The target was an anti-sigma factor antagonist from Microbacteriaceae, and the binder was a nanobody (VHH). The site combined a helical face of the target with the loops beside it.

Target sequence: MTITTETIEPDITILNVGDRLTASSAQELRAAVRRAVDAGSPRIVVELSEVRVMDSSGLGALVSALKIARQAGGDLRIASPSRQVAMALTLSNLDRLLVGFDCAAAAYRE

Starting nanobody: QVQLQESGGGLVQAGGSLRLSCTYSGQTSSILSVGWFRQAPGKERETVATIQLRSGDTQYADAVKGRFTISRDNAKDTVYLEMNSLKPEDTAVYYCASLSLGRGGLLEFNWGQGTQVTVSS

Here is the predicted structure of the unmutated complex.
């Protein structure tokens, strides 16, 4: 599954993750964030609405991608997490670090 | 497979204290963290406190900071919630939940059955 990319402002990039955020997609996520940062779009939204499966590598990839974005002066936010994904963030103490929004359009507009 | 069982709920006067216990069994080495959640009548379930079993790191909801303490006893496979200075608004069913590594490293959640805490004025 390929992560798809959409730019909605000069410096805001939406990354659409498929149904799996696991070891198999973790490296692709980090690479997509690196490319967006290198292209001048360091404010990242990771769209999670299609994610049905997540493992510890996928969770770690969100954290490392956040670090990449912040080192470039931007940020990484998440959109549309399922109840299961939101619970994983809470139980791992990551819900305050990885700020969640109901939809990608809301992530940087308030 | 992980199973969780809560105990320690009950009726207590405002200002009183209770200690809740969450005992886990089964594949307990796979558990990464345990949390306490609560649901008051007519409200959505909310986070109370979490603990990471390996590091011991804790996190608390703002409404309970300074009054509640989450802790773990490695020898008893038990997580506790010590609740002090209880208020009527703490009245809820309290649930424990675990985050575990399942088959293939996938994340799995388990819930207990819940225990009622009632704080009278």
């Amino acid at each position: 599954m390929t992560i798809t990319t959409e730019t909605i402002e000069p410096d805001i990039t939406i990354l659409n993750v498929g149904d799996r955020l696991t070891a198999s997609s973790a490296q692709e996520l980090r690479a997509a964030v690196r490319r967006a940062v290198d292209a001048g779009s360091p404010r990242i939204v990771v769209e999670l609405s299609e994610v049905r499966v997540m493992d510890s590598s996928g969770l770690g990839a969100l954290v490392s991608a956040l670090k990449i974005a912040r080192q470039a002066g931007g940020d990484l936010r998440i959109a549309s997490p399922s109840r299961q994904v939101a619970m994983a963030l809470t139980l791992s103490n990551l819900d305050r670090l990885l700020v969640g929004f109901d939809c990608a359009a809301a992530a940087y507009r308030e | 497979q992980v199973q969780l069982q809560e105990s320690g709920g009950g009726l207590v006067q405002a200002g009183g204290s209770l200690r809740l216990s969450c005992t886990y069994s089964g594949q307990t080495s796979s558990i990464l963290s345990v949390g306490w959640f609560r649901q008051a009548p007519g409200k959505e379930r909310e986070t109370v406190a979490t603990i990471q079993l390996r590091s011991g790191d804790t996190q608390y909801a703002d409404a309970v900071k300074g009054r509640f303490t989450i802790s773990r006893d490695n020898a008893k496979d038990t997580v506790y919630l010590e609740m002090n200075s209880l208020k009527p608004e703490d009245t809820a069913v309290y649930y424990c939940a675990s985050l575990s590594l399942g088959r293939g490293g996938l994340l799995e959640f388990n819930w207990g059955q819940g225990t009622q805490v009632t704080v009278s004025s």

All structures and outcomes here came from a structure prediction model, and no binding was measured experimentally. Residues are numbered sequentially along each chain, without an antibody numbering scheme.

In the starting model, a target helix presented Gln84, Met87, Ala88, Thr90 and Leu91 to nanobody residues that included Phe37, Leu99, Phe109 and Trp111. The nanobody's Ser33 and Gln52 both hydrogen-bonded to the backbone of target Leu91. On one flank, CDR2 and the adjoining framework met target Asn93 and Arg96. On the other, CDR3 Leu107 formed a main-chain hydrogen bond with target Met54. Each round mutated the parent sequence, meaning the best design up to that point.

## Round 1: S33T

S33T, in CDR1, was inferior to the parent sequence by the score. Ser33 had hydrogen-bonded to the backbone of target Leu91, and with threonine the model could not place the nanobody reliably. Threonine keeps the hydroxyl but adds a methyl branch, which may have crowded the site or turned the hydroxyl away from its partner.

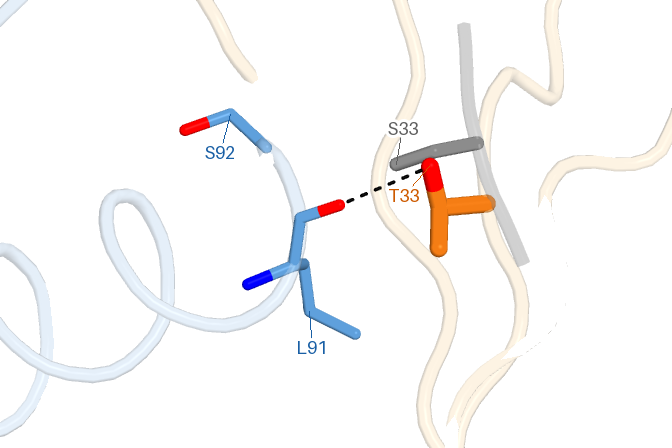
S33T beside target Leu91 and Ser92, with the old side chain in gray, the new one in orange and target residues in blue. Each close-up shows one of several predicted models, with close polar atoms joined by dashes; the discussion ignores those that don't recur across predictions.

## Round 2: L99F

The CDR3 mutation L99F also proved inferior by the score. Leu99 had rested against target Leu91, whereas the mutant gave no dependable complex. Both side chains are hydrophobic, so the difficulty was probably the size or flat shape of the ring.

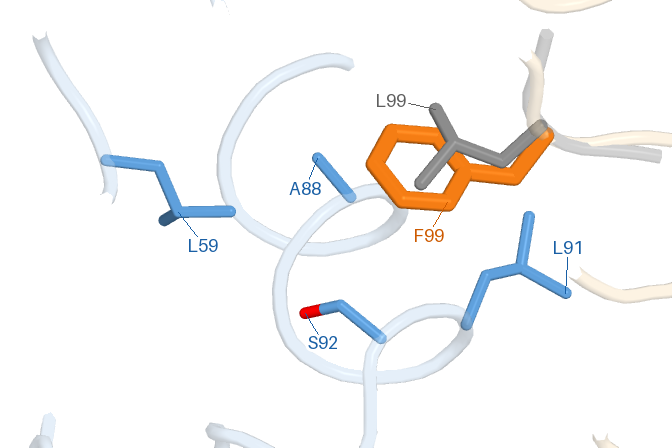
L99F with target Leu59, Ala88, Leu91 and Ser92.

## Round 3: G35L

By the score, G35L in CDR1 was far inferior. Gly35 had only grazed target Leu91, and the mutant's binding geometry was uncertain. A glycine with little contact can still matter by leaving room, and leucine here may have filled space needed by the target helix.

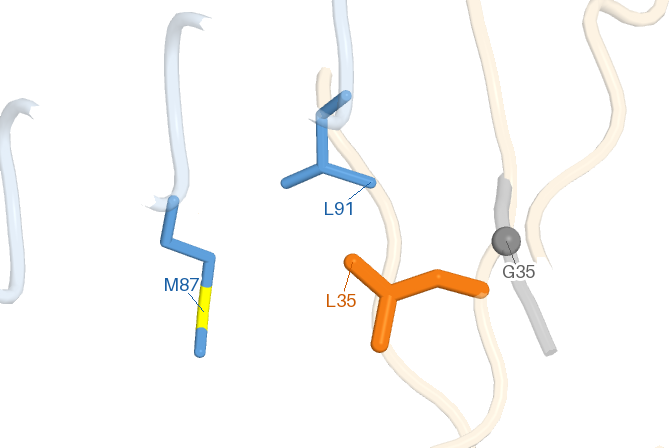
G35L near target Met87 and Leu91.

## Round 4: L99D

L99D produced a design far inferior to the parent sequence by the score. It put a carboxylate where the nanobody had touched target Leu91, and no trustworthy arrangement emerged. Stripping water from a charge to bury it against hydrocarbon is costly, which likely contributed. Together with L99F, this suggested that the position needed both nonpolar character and a shape like leucine's.

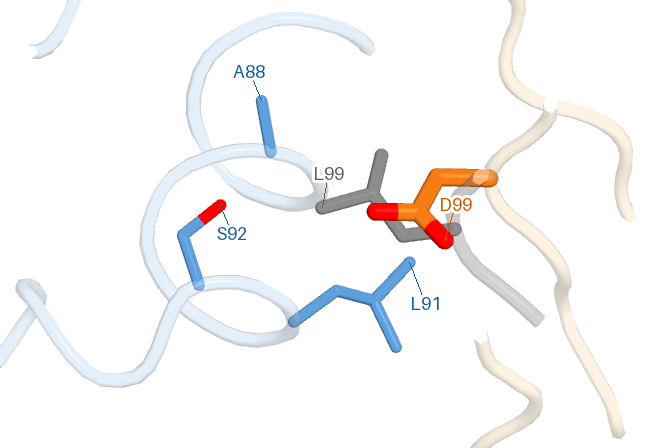
L99D alongside target Ala88, Leu91 and Ser92.

## Round 5: L101A

L101A, in CDR3, was far superior by the score and entered the parent sequence. Leu101 had only brushed target Ser56, and alanine made no consistent target contact. Elsewhere, nanobody Gln59 gained a hydrogen bond to target Asp95, but the contacts did not readily explain so large a change. Removing a bulky, little-used side chain may have let CDR3 settle more easily.

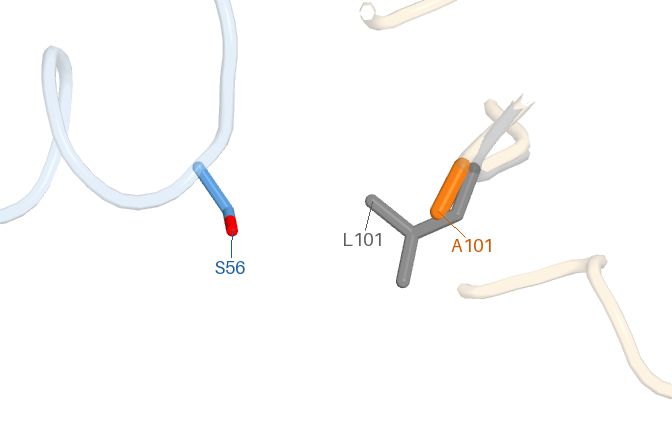
L101A next to target Ser56.

## Round 6: A97Q/F109Y

The CDR3 pair A97Q/F109Y came out far inferior by the score. Ala97 had scarcely reached target Leu91, while glutamine pressed against both Met87 and Leu91. Tyr109 kept phenylalanine's contacts with target Gln84, Met87, Ala88 and Leu91 and added a hydrogen bond to the Gln84 backbone. Extra contacts therefore did not mean better predicted binding. Burying polar groups on this nonpolar patch may have cost more than it returned, though neither mutation could be blamed individually.

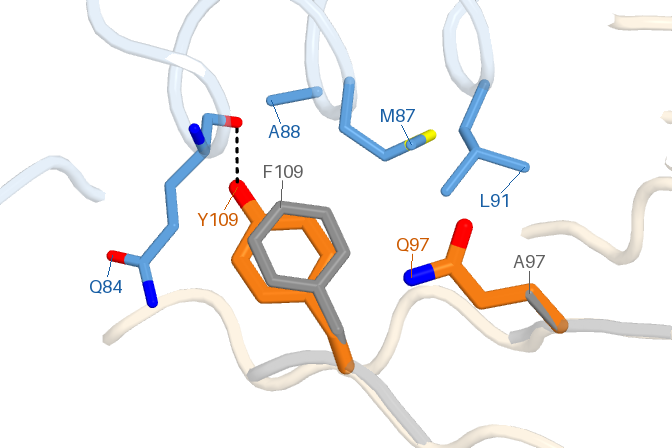
A97Q/F109Y with target Gln84, Met87, Ala88 and Leu91.

## Round 7: Q52L/Q59Y

With Q52L/Q59Y in CDR2, the design was inferior by the score. Leu52 lay against target Ser92 and Asn93 but could not replace glutamine's hydrogen bond to the Leu91 backbone. Tyr59 still touched target Arg96, having given up Asn93 and the bond to Asp95.

Nanobody Tyr60 also lost its backbone hydrogen bond to Arg96. In exchange, nanobody Lys65 moved away from that similarly charged arginine, and Leu99 gained contact with target Ala88. The lost hydrogen bonds plausibly outweighed these gains, but the two mutations' effects could not be separated.

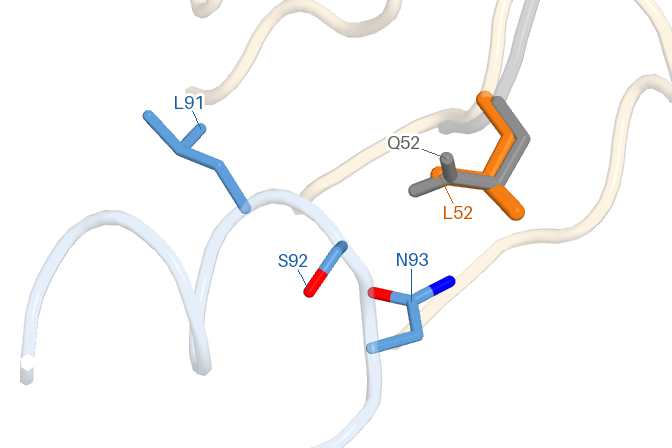
Q52L beside target Leu91, Ser92 and Asn93.

## Round 8: R54K

R54K, in CDR2, left the score essentially unchanged and was not carried forward. Neither arginine nor lysine held a lasting contact with the target. Exchanging one long, positive side chain for another presumably altered little that the target could sense.

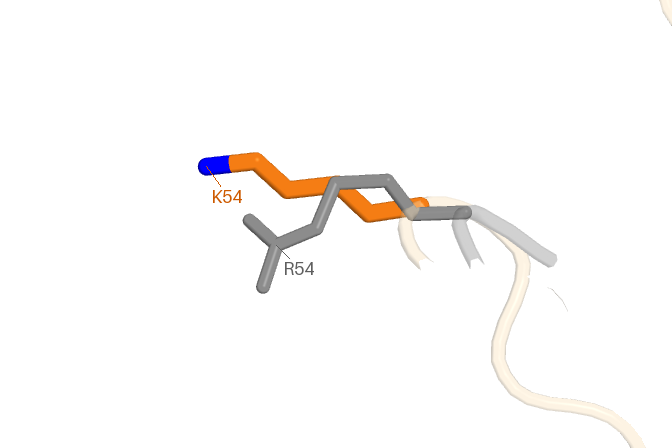
R54K, with no target residue near enough to be drawn.

## Round 9: T50Q/F109H

Combining CDR2 and CDR3 mutations in T50Q/F109H made the design far inferior by the score. In the parent sequence, Thr50 touched target Thr90 and Leu91 and hydrogen-bonded to Asn93, while Phe109 lay along the helix from Gln84 to Leu91. The double mutant could not be positioned with confidence. A longer side chain may not have fitted threonine's place, but this round alone could not assign the loss.

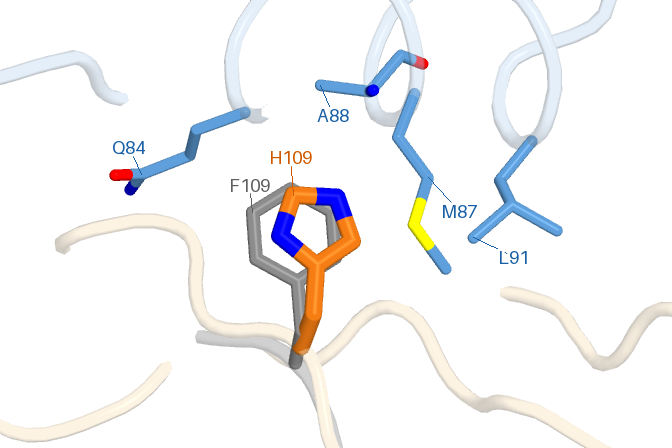
F109H with target Gln84, Met87, Ala88 and Leu91.

## Round 10: L107N

L107N, in CDR3, was far inferior to the parent sequence by the score. Leu107 had nestled against target Met54, Asp55 and Leu59 while its backbone bonded to that of Met54. Asparagine could in principle make the same backbone bond, yet the model found no convincing complex. Leucine's nonpolar side chain probably helped hold this stretch of the loop in place.

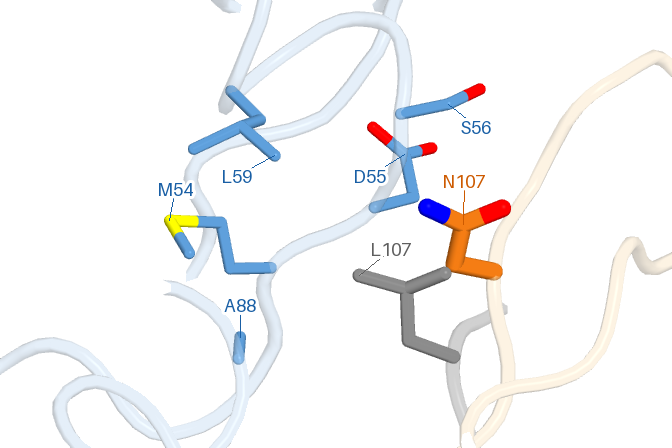
L107N among target Met54, Asp55, Ser56, Leu59 and Ala88.

## Round 11: Q52T

The score rated Q52T inferior. Threonine touched target Asn93, in place of glutamine's contact with Ser92 and hydrogen bond to the Leu91 backbone. Nanobody Leu107 traded target Leu59 for Ser56, while nanobody Gln59 gained a hydrogen bond to Arg96 and Leu99 a contact with Ala88. Threonine was probably too short to reach the Leu91 backbone. Both replacements at position 52 had lost that bond, which pointed to its value.

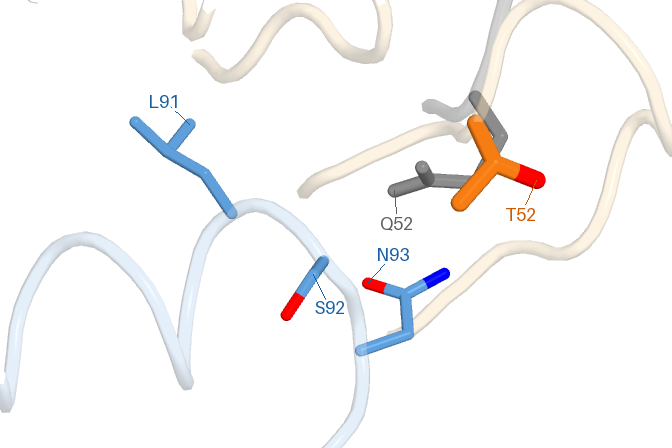
Q52T near target Leu91, Ser92 and Asn93.

## Round 12: Q59S/L106I

Q59S/L106I was about level with the parent sequence by the score and was not kept. In CDR3, isoleucine sat against target Val53 as leucine had. Ser59 barely reached target Asn93 and lacked glutamine's contact with Arg96 and bond to Asp95. Unless the mutations offset each other, those Gln59 interactions contributed little, making the Asp95 bond an unlikely source of the gain in round 5.

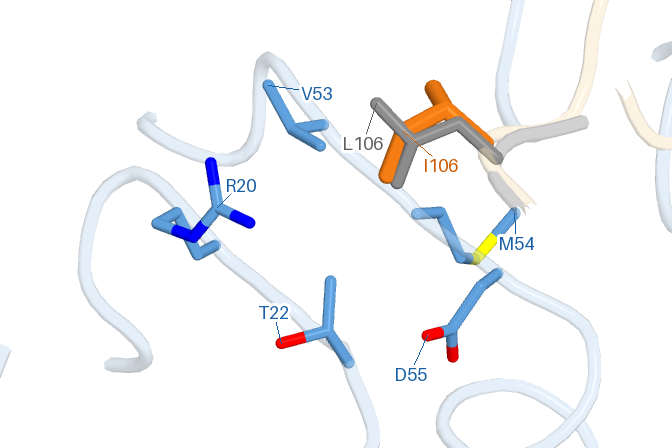
L106I with target Arg20, Thr22, Val53, Met54 and Asp55.

## Round 13: L107G

L107G yielded a far inferior design by the score. Glycine removed the side chain from the residue that had met target Met54, Asp55 and Leu59, and the predicted placement became unreliable. It may also have loosened the loop. Since asparagine had fared similarly, the simplest inference was that this position needed hydrophobic bulk.

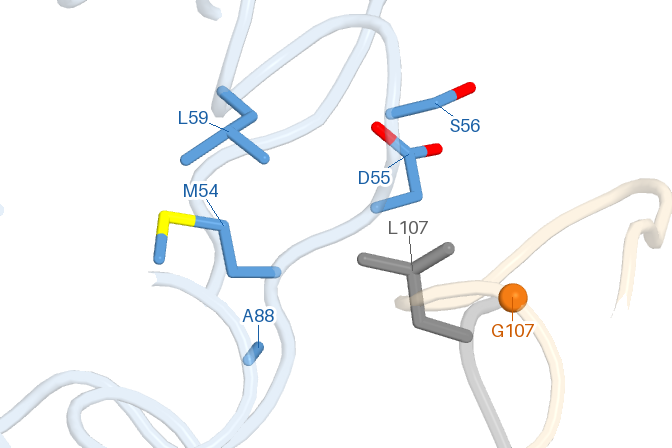
L107G among target Met54, Asp55, Ser56, Leu59 and Ala88.

## Round 14: Q59W/G105N

Judged by the score, Q59W/G105N was inferior. Of glutamine's target partners, Trp59 retained only Arg96. In CDR3, Asn105 skimmed target Asp55 and Ser56, where glycine had skimmed only Asp55. Nanobody Thr50 lost contact with target Leu91, Tyr60 lost its backbone bond to Arg96, and Lys65 again drew away from that arginine.

Both designs with an aromatic residue at position 59 had thus lost the Tyr60 bond. A large ring may have displaced Arg96, although neither aromatic mutation was tested alone.

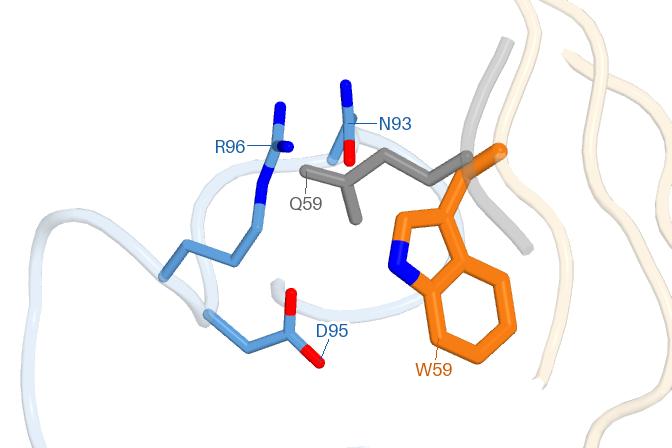
Q59W beside target Asn93, Asp95 and Arg96.

## Round 15: D57A

The CDR2 mutation D57A made no appreciable difference to the score, so the parent sequence stood. Aspartate and alanine each made only glancing contact with target Asn93. The negative charge at this edge of the interface appeared dispensable.

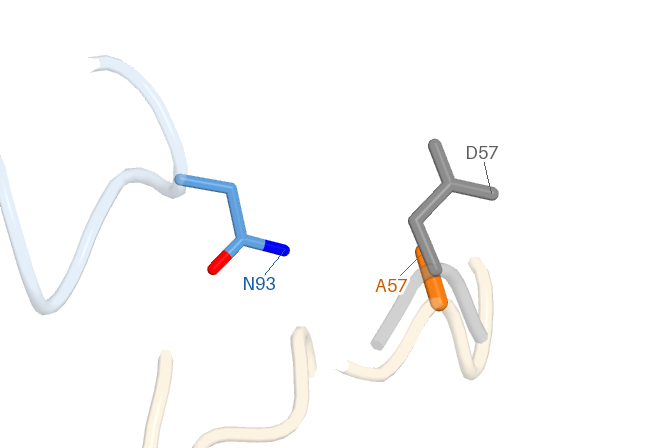
D57A next to target Asn93.

## Round 16: I31V/V34I

I31V/V34I, in CDR1, was superior by the score and joined L101A in the parent sequence. Position 31 had no persistent target contact before or after, and position 34 remained in marginal contact with target Leu91. The contacts did not explain the improvement. A change in the nanobody's internal packing around Ser33 was one possibility, and neither mutation could be credited separately.

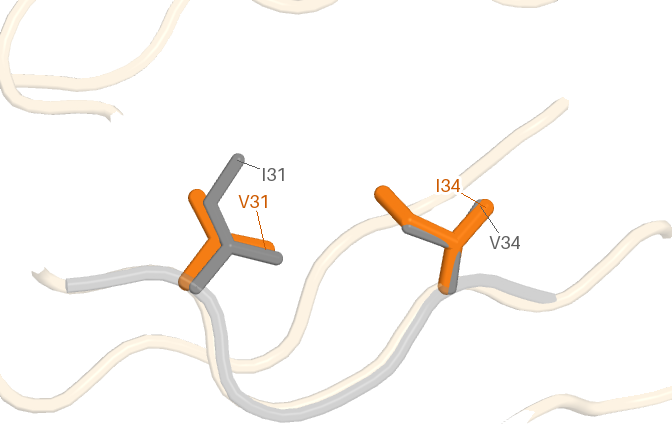
I31V/V34I, with no target residue close enough to be shown.

## Round 17: F109H

On its own, F109H was superior to the parent sequence by the score and was retained. Histidine kept the contacts with target Gln84 and Met87 and gave up those with Ala88 and Leu91. Its smaller, more polar ring may have suited the position next to Gln84 while still offering Met87 a flat face. The result cast suspicion on T50Q, or on the combination, in round 9, although the parent sequence had since acquired I31V/V34I.

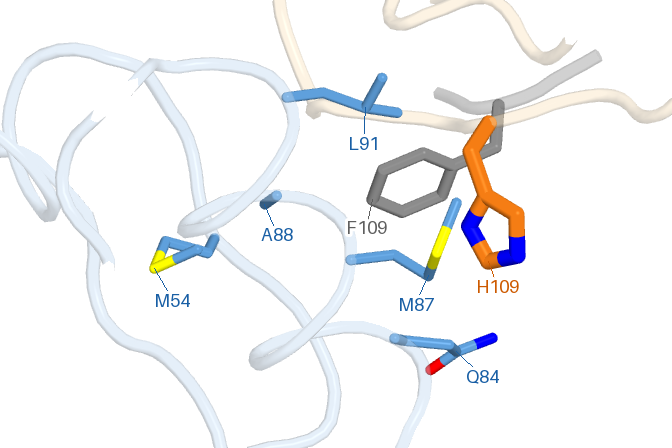
F109H with target Met54, Gln84, Met87, Ala88 and Leu91.

## The resulting design

The best design carried I31V/V34I/L101A/F109H. It was far superior to the starting nanobody by the score, and its interface was predicted with confidence.

Final nanobody: QVQLQESGGGLVQAGGSLRLSCTYSGQTSSVLSIGWFRQAPGKERETVATIQLRSGDTQYADAVKGRFTISRDNAKDTVYLEMNSLKPEDTAVYYCASLSAGRGGLLEHNWGQGTQVTVSS

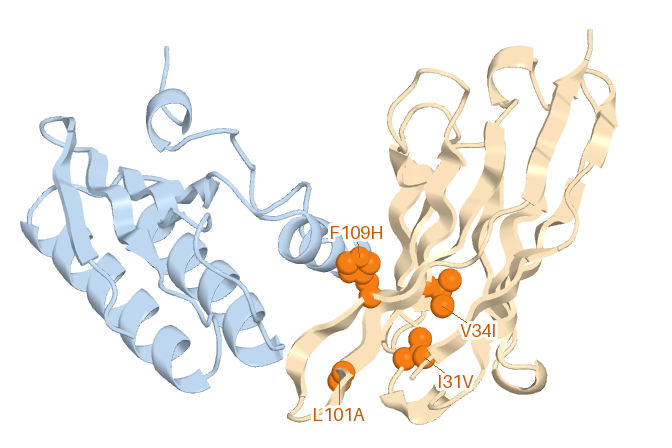
The whole final complex, with the target in pale blue, the nanobody in pale orange and side chains that differ from the start as orange spheres.

## What the target wanted from a binder

The predictions favored a close-fitting, largely nonpolar surface around target Met87 and Leu91, supplied by nanobody Phe37, Leu99 and Trp111. Leucine at position 99 outperformed both an aromatic ring and a charge. A second hydrophobic anchor, nanobody Leu107, lay against target Met54 and Leu59, with Leu106 beside it on target Val53. At nanobody position 109, histidine was preferred to phenylalanine, and at 101, alanine was much preferred to leucine.

Around that core, the predictions favored polar side chains of the proper reach: nanobody Ser33 and Gln52 bonding to the backbone of target Leu91, and probably Thr50 bonding to Asn93. In the final model, target Arg96 was held by the backbone of nanobody Tyr60 and a salt bridge from Asp62. Nanobody positions 54 and 57 tolerated the mutations tried, as did 59 and 106 in Q59S/L106I.

The clearest changes to avoid in the nanobody were bulk at Gly35, a negative charge at 99 and loss of the hydrophobic side chain at 107. Glutamine at 50 or 97 and large aromatics at 59 were also disfavored, though only on the evidence of paired mutations.